Our target is a HIT domain-containing protein from Candidatus Bathyarchaeota archaeon.

Target sequence: MKALNCPLCELDLAEEKIYFEDNSFIVLRTRSLKGHKERIMIVWKQHDHTISYKAQERALDILSRIGRKVFGYTPKFVIMDSTFATINDHWHLVVSDLDPKSEDFDQILATRWIRVVDNTLAVESEARNVQVG

Starting minibinder, our first reference: SIRRLIREAERLAREFMRVAKRYLERTHNTRDLRRIRRLVRRFQRVLRDLRRLVARVARRGGGDPEVQEEAEAALRYLARKAAFFRAWLRRRQ

Structure prediction before any mutation:
């Protein structure tokens, strides 16, 4: 379902760089990126505040794969929780580079992330298979 | 119920993020850090109870497979949150 005043319901796909699209999700470059070389997001195609955990898990897998390509210039990138995002009534996740030299590096790691992805060949597999006590 | 435990875990995770943000940006005090430790312990307890309940329901069978799959996905997601919370605290000891 769509909402009239939601910018994520009314994405202008002709103006955006699209990295992936299926029946449920669109992955695109975000426009208002300050202090970061690349920033992308995954957007659920309907106007829902929350989505199922199966759908969230799929979104994380999609972002991890696409992010490894987009953020190949950095050893790590972060998939961030949208809980404190400006738009909080339309489910989406944001991905940003994680630059150890940036002033906000420690704050990003401490406050807003749900997955850090390492760009070594083994890390996506390890992140999926991490044994948690 | 499974849904109630998931909602409680979600509530605790949101509270963790709120207090951790306040700690890092403003207070840096031991009261907030102590509250964070309590939240993590409660979160781990809820996750343990949820894991046990999901396993028990799976053993009985006869339930809706979509509901079971959603519960198991929730467990995987929440387990990653627990690992993040523990790592966050270890960096601040």
């Amino acid at each position: 379902m769509k909402a009239l005043n939601c910018p994520l319901c009314e994405l202008d796909l002709a103006e955006e760089k699209i990295y992936f699209e299926d029946n449920s999700f669109i992955v695109l470059r975000t426009r208002s990126l300050k202090g970061h070389k690349e920033r992308i997001m995954i957007v659920w195609k309907q106007h829902d505040h929350t989505i199922s955990y199966k759908a969230q898990e799929r979104a994380l897998d999609i972002l991890s794969r696409i992010g490894r390509k987009v953020f190949g210039y950095t050893p790590k990138f972060v998939i961030m929780d949208s809980t404190f995002a400006t738009i909080n009534d339309h489910w989406h996740l944001v991905v940003s580079d994680l630059d150890p030299k940036s002033e906000d590096f420690d704050q990003i790691l401490a406050t807003r992330w749900i997955r850090v992805v390492d760009n070594t060949l083994a890390v996506e597999s390890e992140a999926r298979n991490v044994q948690v006590g | 119920s499974i849904r109630r435990l998931i909602r409680e875990a979600e509530r605790l995770a949101r509270e963790f993020m709120r207090v951790a943000k306040r700690y890092l940006e403003r207070t840096h005090n031991t009261r907030d850090l102590r509250r964070i430790r309590r939240l993590v312990r409660r979160f781990q307890r809820v996750l343990r109870d949820l894991r046990r309940l999901v396993a028990r329901v799976a053993r009985r069978g006869g339930g809706d497979p979509e509901v079971q799959e959603e519960a198991e996905a929730a467990l995987r997601y929440l387990a990653r949150k627990a690992a993040f919370f523990r790592a966050w605290l270890r960096r601040r000891q």

Every structure and outcome here comes from a model's prediction, not from an experiment.

## Design 1: Position 83

We began in the binder's third helix, with alanine 83 to leucine. In simulations, this variant bound about as favorably as the reference, which stayed in place. Neither side chain made steady contact with the target, so the extra hydrophobic bulk apparently went unused.

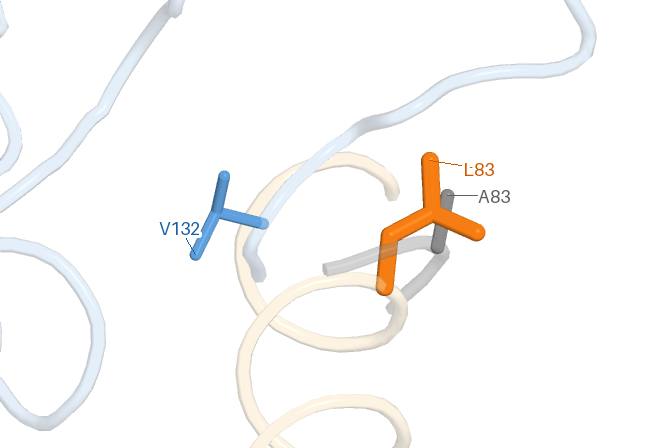
Alanine 83 to leucine, with the old side chain in gray, the new one in orange and the target's Val132 in blue. The close-ups each come from a single predicted structure, whose polar contacts are dashed; the description keeps to bonds found in a majority of the models.

## Design 2: Position 21

Lysine 21 to arginine, in the first helix, left predicted binding about as tight as before and was not kept. Lysine had no steady partner, and arginine only grazed the target's Phe84 and Thr111. Elsewhere, binder Glu10 stopped packing against target Tyr53, at no evident net cost.

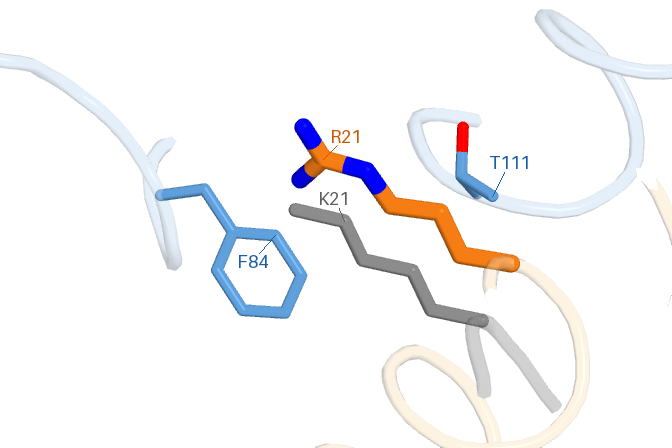
Lysine 21 to arginine, with target Phe84 and Thr111.

## Design 3: Positions 69, 77 and 88

Next, the third helix was altered by glutamate 69 to arginine, tyrosine 77 to phenylalanine and tryptophan 88 to phenylalanine. The binder's modelled grip loosened, and the reference stood.

In the reference, Glu69 formed a salt bridge with target Lys54, Tyr77 lay against target Tyr53 and Leu60, and Trp88 hydrogen-bonded to the backbone of target Ala110. The variant could not be placed reliably, so we can only infer the cause: arginine would repel that lysine, and phenylalanine lacks tryptophan's hydrogen-bond donor.

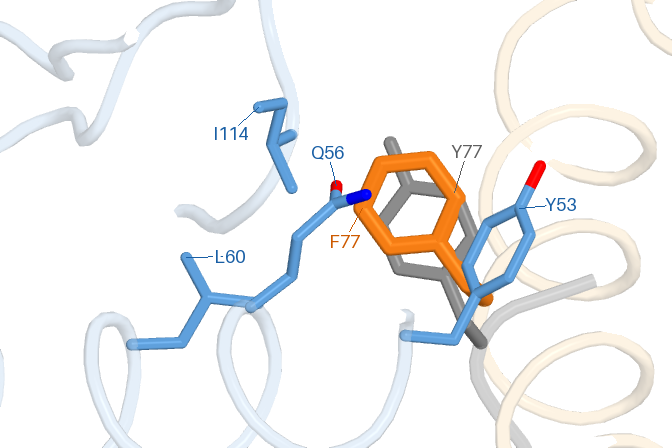
Tyrosine 77 to phenylalanine, with target Tyr53, Gln56, Leu60 and Ile114.

## Design 4: Positions 69, 80 and 86

The variant with glutamate 69 to aspartate, arginine 80 to proline and arginine 86 to tryptophan, all in the third helix, lost predicted affinity and was dropped.

It gave no dependable structure. Removing Arg80 might have eased repulsion from target Arg115, but proline tends to break helices. The shorter aspartate may also have struggled to reach target Lys54, while Arg86 had no steady contact to lose.

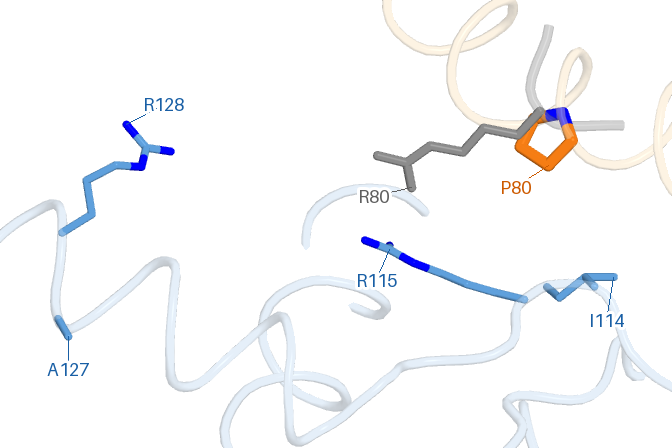
Arginine 80 to proline, with target Ile114, Arg115, Ala127 and Arg128.

## Design 5: Positions 21 and 84

With lysine 21 to glutamine in the first helix and phenylalanine 84 to glutamine in the third, binding was expected to increase greatly. This became the reference.

The binder's Phe84 had rested against target Trp113. Glutamine kept that contact, reached target Val132 and hydrogen-bonded to the backbone of target Ile114, something a phenyl ring cannot do. Meanwhile, binder Glu10 gave up packing against target Tyr53 and, with Ala13 and Arg14, met the target's own Phe84. Position 21 still had no steady contact, making Gln84 the likelier contributor, though the two substitutions were not tested separately.

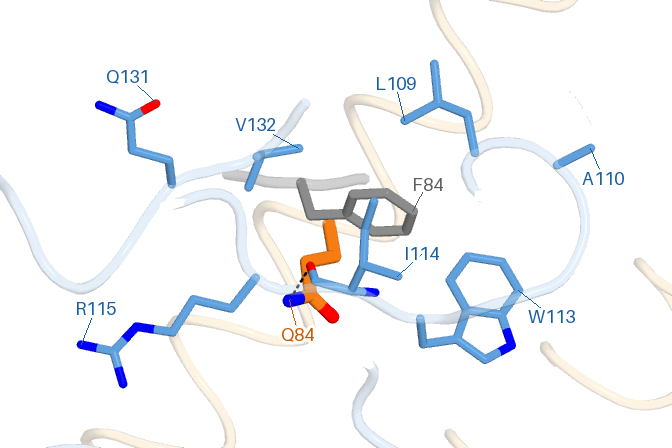
Phenylalanine 84 to glutamine, with target residues including Trp113, Ile114 and Val132.

## Design 6: Positions 81 and 92

The prediction placed lysine 81 to methionine with arginine 92 to alanine, both in the third helix, about level with the reference. Neither was carried forward.

Methionine gave up lysine's salt bridge to target Asp81, stayed against target Phe84 and added target Trp113, so hydrophobic packing may have offset the lost charge pair. Alanine removed only a faint contact with target Ala110.

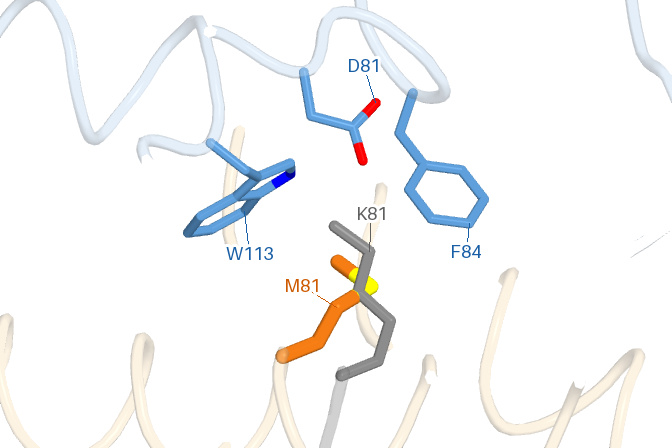
Lysine 81 to methionine, with target Asp81, Phe84 and Trp113.

## Design 7: Positions 24 and 85

Leucine 24 to alanine, in the first helix, came with phenylalanine 85 to tyrosine, in the third. In simulations, the variant bound far less favorably and was set aside.

Leu24 had touched target Ala110, and Phe85 target Trp113. The new arrangement was uncertain, but alanine could have left a gap, and tyrosine's hydroxyl could have been costly to bury.

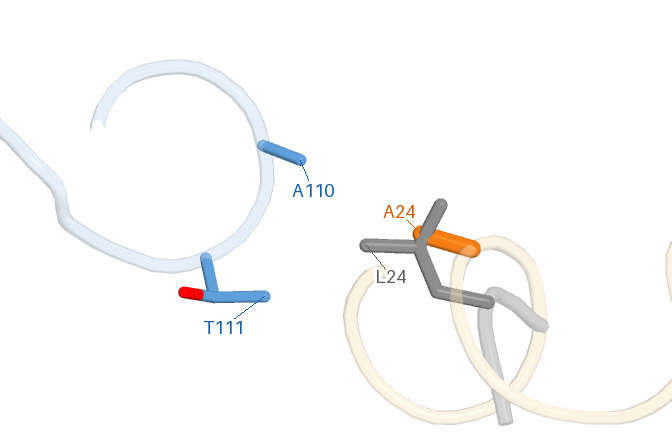
Leucine 24 to alanine, laid onto the earlier design's pose, with target Ala110 and Thr111.

## Design 8: Position 70

Glutamate 70 to methionine, in the third helix, left predicted binding far weaker, so the reference stood.

Glu70 had nestled against target Ser52 and Tyr53, hydrogen-bonding to the backbone of Tyr53 and Lys54. Those residues begin a target helix, where exposed backbone NH groups typically welcome a carboxylate. No reliable complex emerged, but methionine's inability to replace those bonds is a plausible explanation.

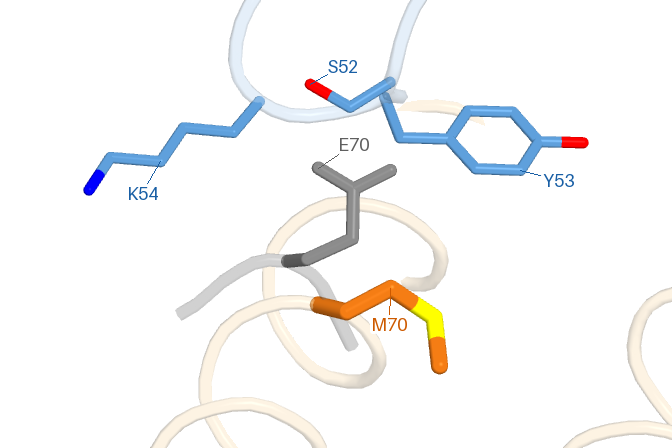
Glutamate 70 to methionine, with target Ser52, Tyr53 and Lys54.

## Design 9: Positions 70 and 73

The same helix was altered by glutamate 70 to histidine and alanine 73 to glycine. The computed grip loosened sharply, and neither was kept.

The binder's placement was again unclear. Histidine probably stood in poorly for the carboxylate, while glycine would remove Ala73's packing against target Tyr53 and Lys54 and make the helix floppier.

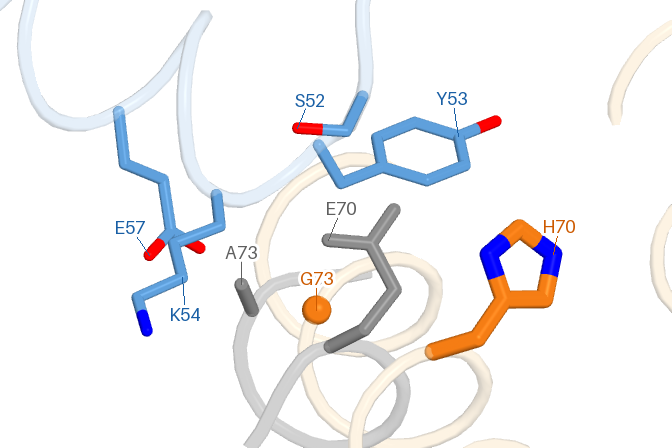
Glutamate 70 to histidine and alanine 73 to glycine, with target Ser52, Tyr53, Lys54 and Glu57.

## Design 10: Positions 24, 70 and 78

Now consider leucine 24 to valine in the first helix, with glutamate 70 to aspartate and leucine 78 to phenylalanine in the third. This variant gained predicted affinity and became the reference.

Aspartate preserved glutamate's backbone hydrogen bonds with a shorter, less flexible side chain. Phe78 reached target Tyr53, where leucine had made no steady contact. Position 24 moved from target Ala110 to Gln107, and binder Ala13 left target Phe84. Any of the three substitutions could have contributed.

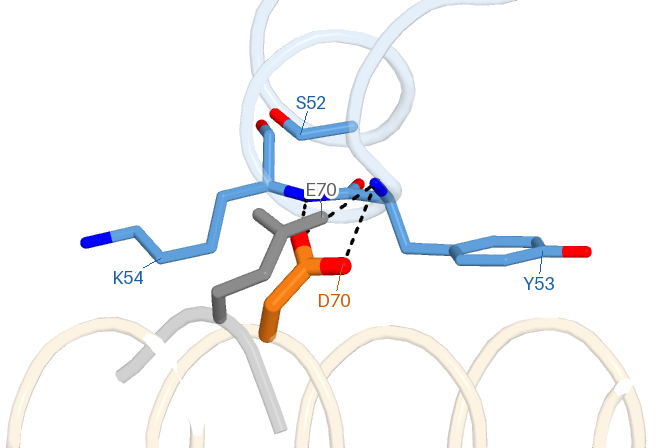
Glutamate 70 to aspartate, with target Ser52, Tyr53 and Lys54.

## Design 11: Positions 70 and 80

With aspartate 70 to tyrosine and arginine 80 to valine, both in the third helix, binding was expected to fall steeply. The reference was retained.

There was no trustworthy structure to inspect. Any relief from Arg80's repulsion with target Arg115 was presumably outweighed, perhaps by losing the carboxylate that held the target's backbone, or by valine's poor fit in a helix.

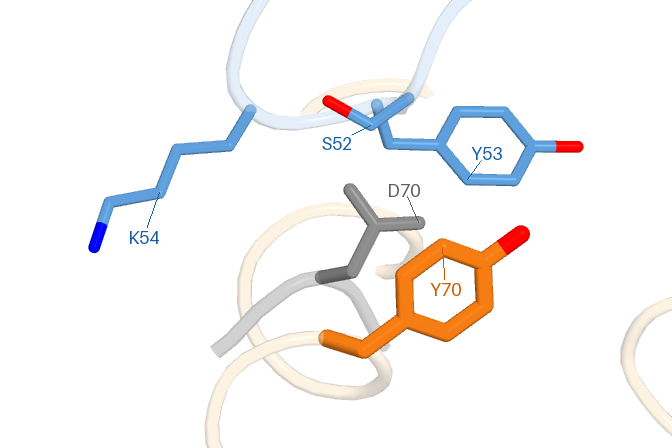
Aspartate 70 to tyrosine, with target Ser52, Tyr53 and Lys54.

## Design 12: Positions 21 and 92

The calculation put glutamine 21 to arginine with arginine 92 to phenylalanine, in the first and third helices, roughly level with the reference, which stayed.

By now Gln21 touched target Thr111, and arginine did likewise. Phe92 replaced a salt bridge to target Asp106 with simple packing, while binder Glu25 picked up target Gln107. These exchanges seemed to balance.

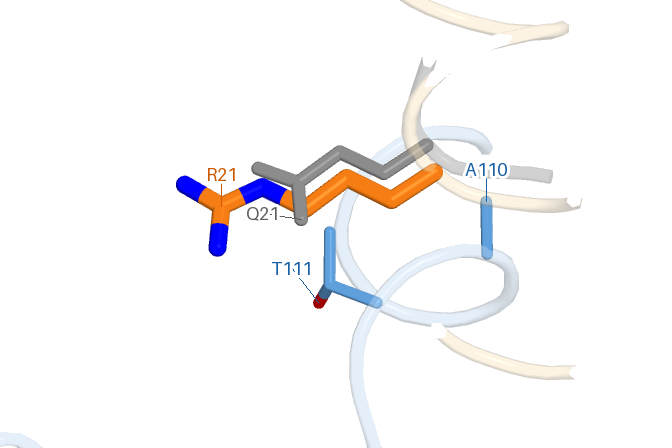
Glutamine 21 to arginine, with target Ala110 and Thr111.

## Design 13: Positions 17, 76 and 91

Methionine 17 to valine, in the first helix, joined arginine 76 to tyrosine and arginine 91 to leucine, in the third. The simulated variant bound far less favorably and was discarded.

Its position on the target was unresolved. Valine may have been too short to replace Met17 against target Phe84, and tyrosine could not preserve Arg76's salt bridge to target Glu57. Arg91 had merely brushed target Trp113.

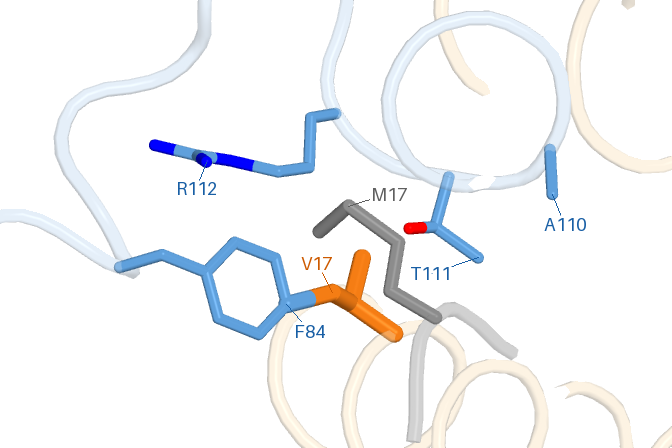
Methionine 17 to valine, with target Phe84, Ala110, Thr111 and Arg112.

## Design 14: Position 81

Lysine 81 to arginine, in the third helix, left the binder holding on more tightly in the prediction, and it was carried forward.

Arginine kept lysine's salt bridge to target Asp81 and its hydrogen bond to the backbone of target Trp113, and added packing against target Ile114. Its longer reach and broad guanidinium group probably served these neighbors better. Elsewhere, binder Gln21 met target Phe84, binder Glu25 formed a salt bridge with target Arg112, and binder Tyr77 regained target Leu60.

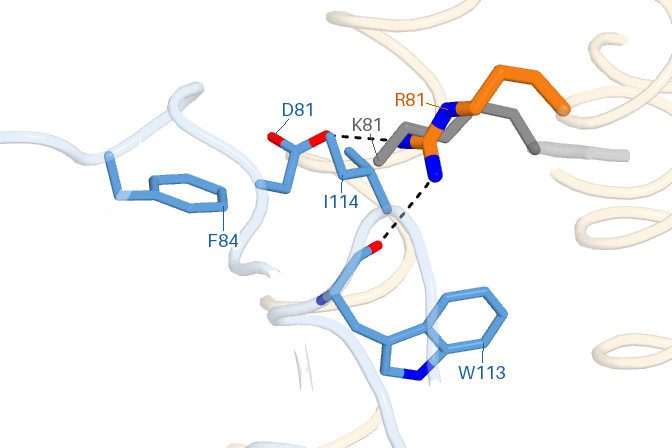
Lysine 81 to arginine, with target Asp81, Phe84, Trp113 and Ile114.

## Design 15: Position 81

The new reference was altered by arginine 81 to methionine. Its modelled grip loosened, so arginine stayed.

Methionine held none of arginine's partners. The binder shifted, its Met17 leaving target Asp81 and Thr111 and its Gln21 leaving target Phe84. Recall that methionine had roughly matched lysine in design 6, alongside another substitution, which suggests that arginine offered more than charge.

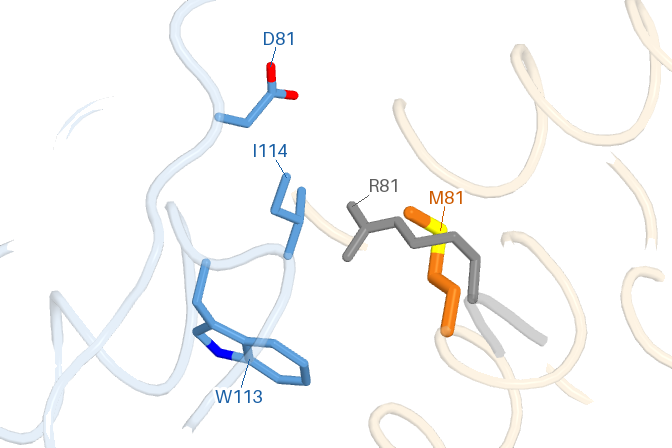
Arginine 81 to methionine, with target Asp81, Trp113 and Ile114.

## Design 16: Positions 70 and 81

Aspartate 70 to glutamate and arginine 81 to lysine restored two starting residues in the third helix. The variant lost predicted affinity and was not kept.

Glutamate made the same contacts as aspartate, but lysine here lacked the bridge to target Asp81 and only skimmed target Trp113 and Ile114. Binder Val24, Glu25 and Tyr77 also lost target Ala110, Arg112 and Leu60, respectively. Together with design 14, this points toward position 81, without excluding a cost at 70.

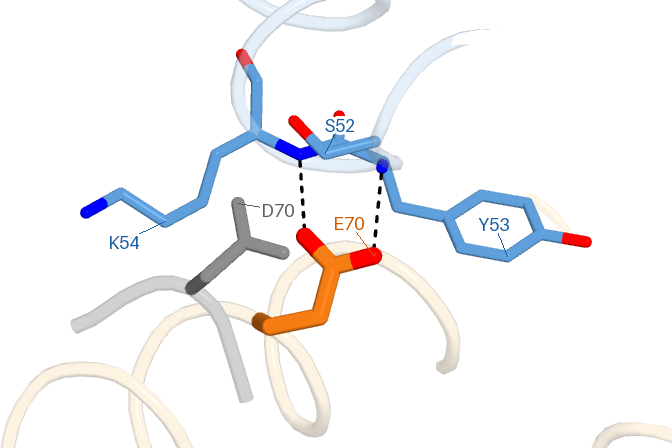
Aspartate 70 to glutamate, with target Ser52, Tyr53 and Lys54.

## Design 17: Position 74

With alanine 74 to methionine, in the third helix, binding was expected to decrease greatly, and the reference stood.

Both side chains touched target Tyr53. With methionine, however, binder Glu69 lost its packing against target Lys54, as did binder Asp70 against target Ser52 and Tyr53. The larger side chain probably wedged the surfaces apart.

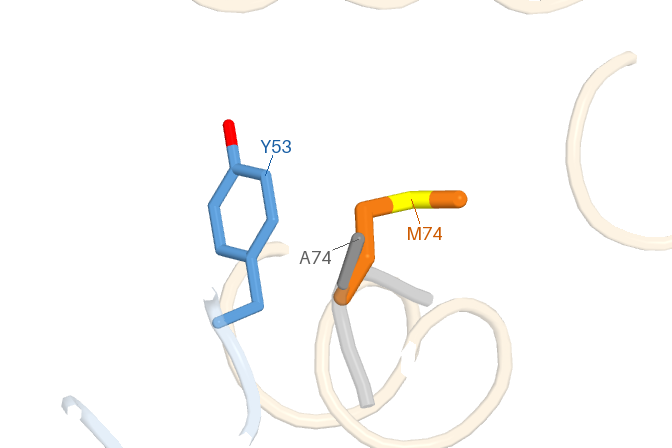
Alanine 74 to methionine, with target Tyr53.

## Design 18: Positions 17, 76 and 81

Methionine 17 to phenylalanine, in the first helix, came with arginine 76 to aspartate and arginine 81 to glutamate, in the third. The prediction placed this design far below the reference, and it was dropped.

Both arginines had paired with target acids, Glu57 and Asp81, and their replacements made no steady contact, probably because like charges repel. Phe17 kept target Thr111 and gained Arg112, but lost Asp81, Thr83 and Phe84. As the binder shifted, its Gln21 left target Phe84, and a new bridge from its Arg80 to target Glu57 did not compensate.

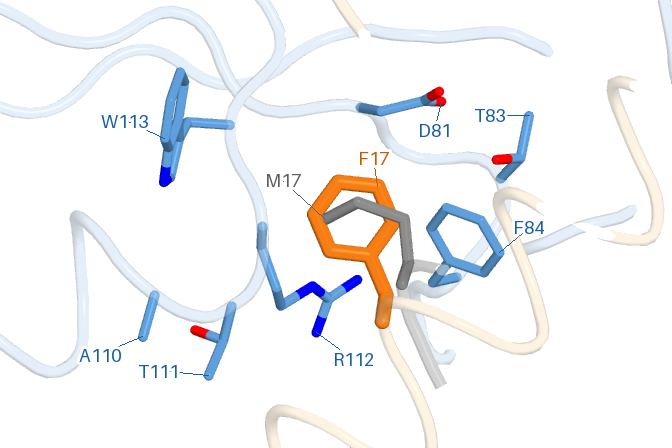
Methionine 17 to phenylalanine, with target residues including Asp81, Thr83, Phe84, Thr111 and Arg112.

## What the predictions favor

Design 14 was the best overall, with a confidently modelled interface and far better predicted binding than the start. It carried Gln21, Val24, Asp70, Phe78, Arg81 and Gln84.

Final sequence: SIRRLIREAERLAREFMRVAQRYVERTHNTRDLRRIRRLVRRFQRVLRDLRRLVARVARRGGGDPEVQEDAEAALRYFARRAAQFRAWLRRRQ

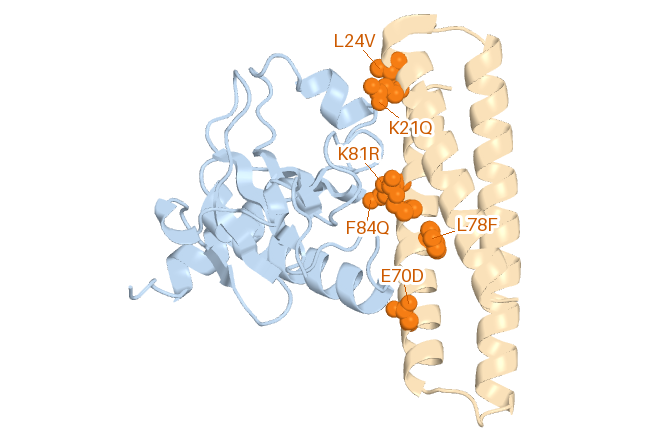
The whole final complex, with the target in pale blue, the binder in pale orange and side chains that differ from the start as orange spheres.

So what does this target want? Around its Tyr53, the predictions favor a carboxylate at binder position 70 to accept backbone hydrogen bonds, and a small residue at 74. The best design surrounded that tyrosine with Ile6, Glu10, Ala73, Tyr77 and Phe78, and paired its Glu69 and Arg76 with target Lys54 and Glu57, though none of these was tested alone.

Near target Asp81, Trp113 and Ile114, the predictions favor side chains that both pack and hydrogen-bond to backbone: arginine at binder position 81 and, probably, glutamine at 84. Less directly, they support hydrophobic residues at 17 and 24, here methionine and valine, against the patch around target Phe84, Ala110 and Thr111, with binder Trp88 as a further hydrogen-bond donor.

They argue against losing the acid at 70, adding bulk at 74 or replacing arginine at 81. On the weaker evidence of combined substitutions, they also discourage reversing salt-bridge charges and putting proline or glycine into the third helix.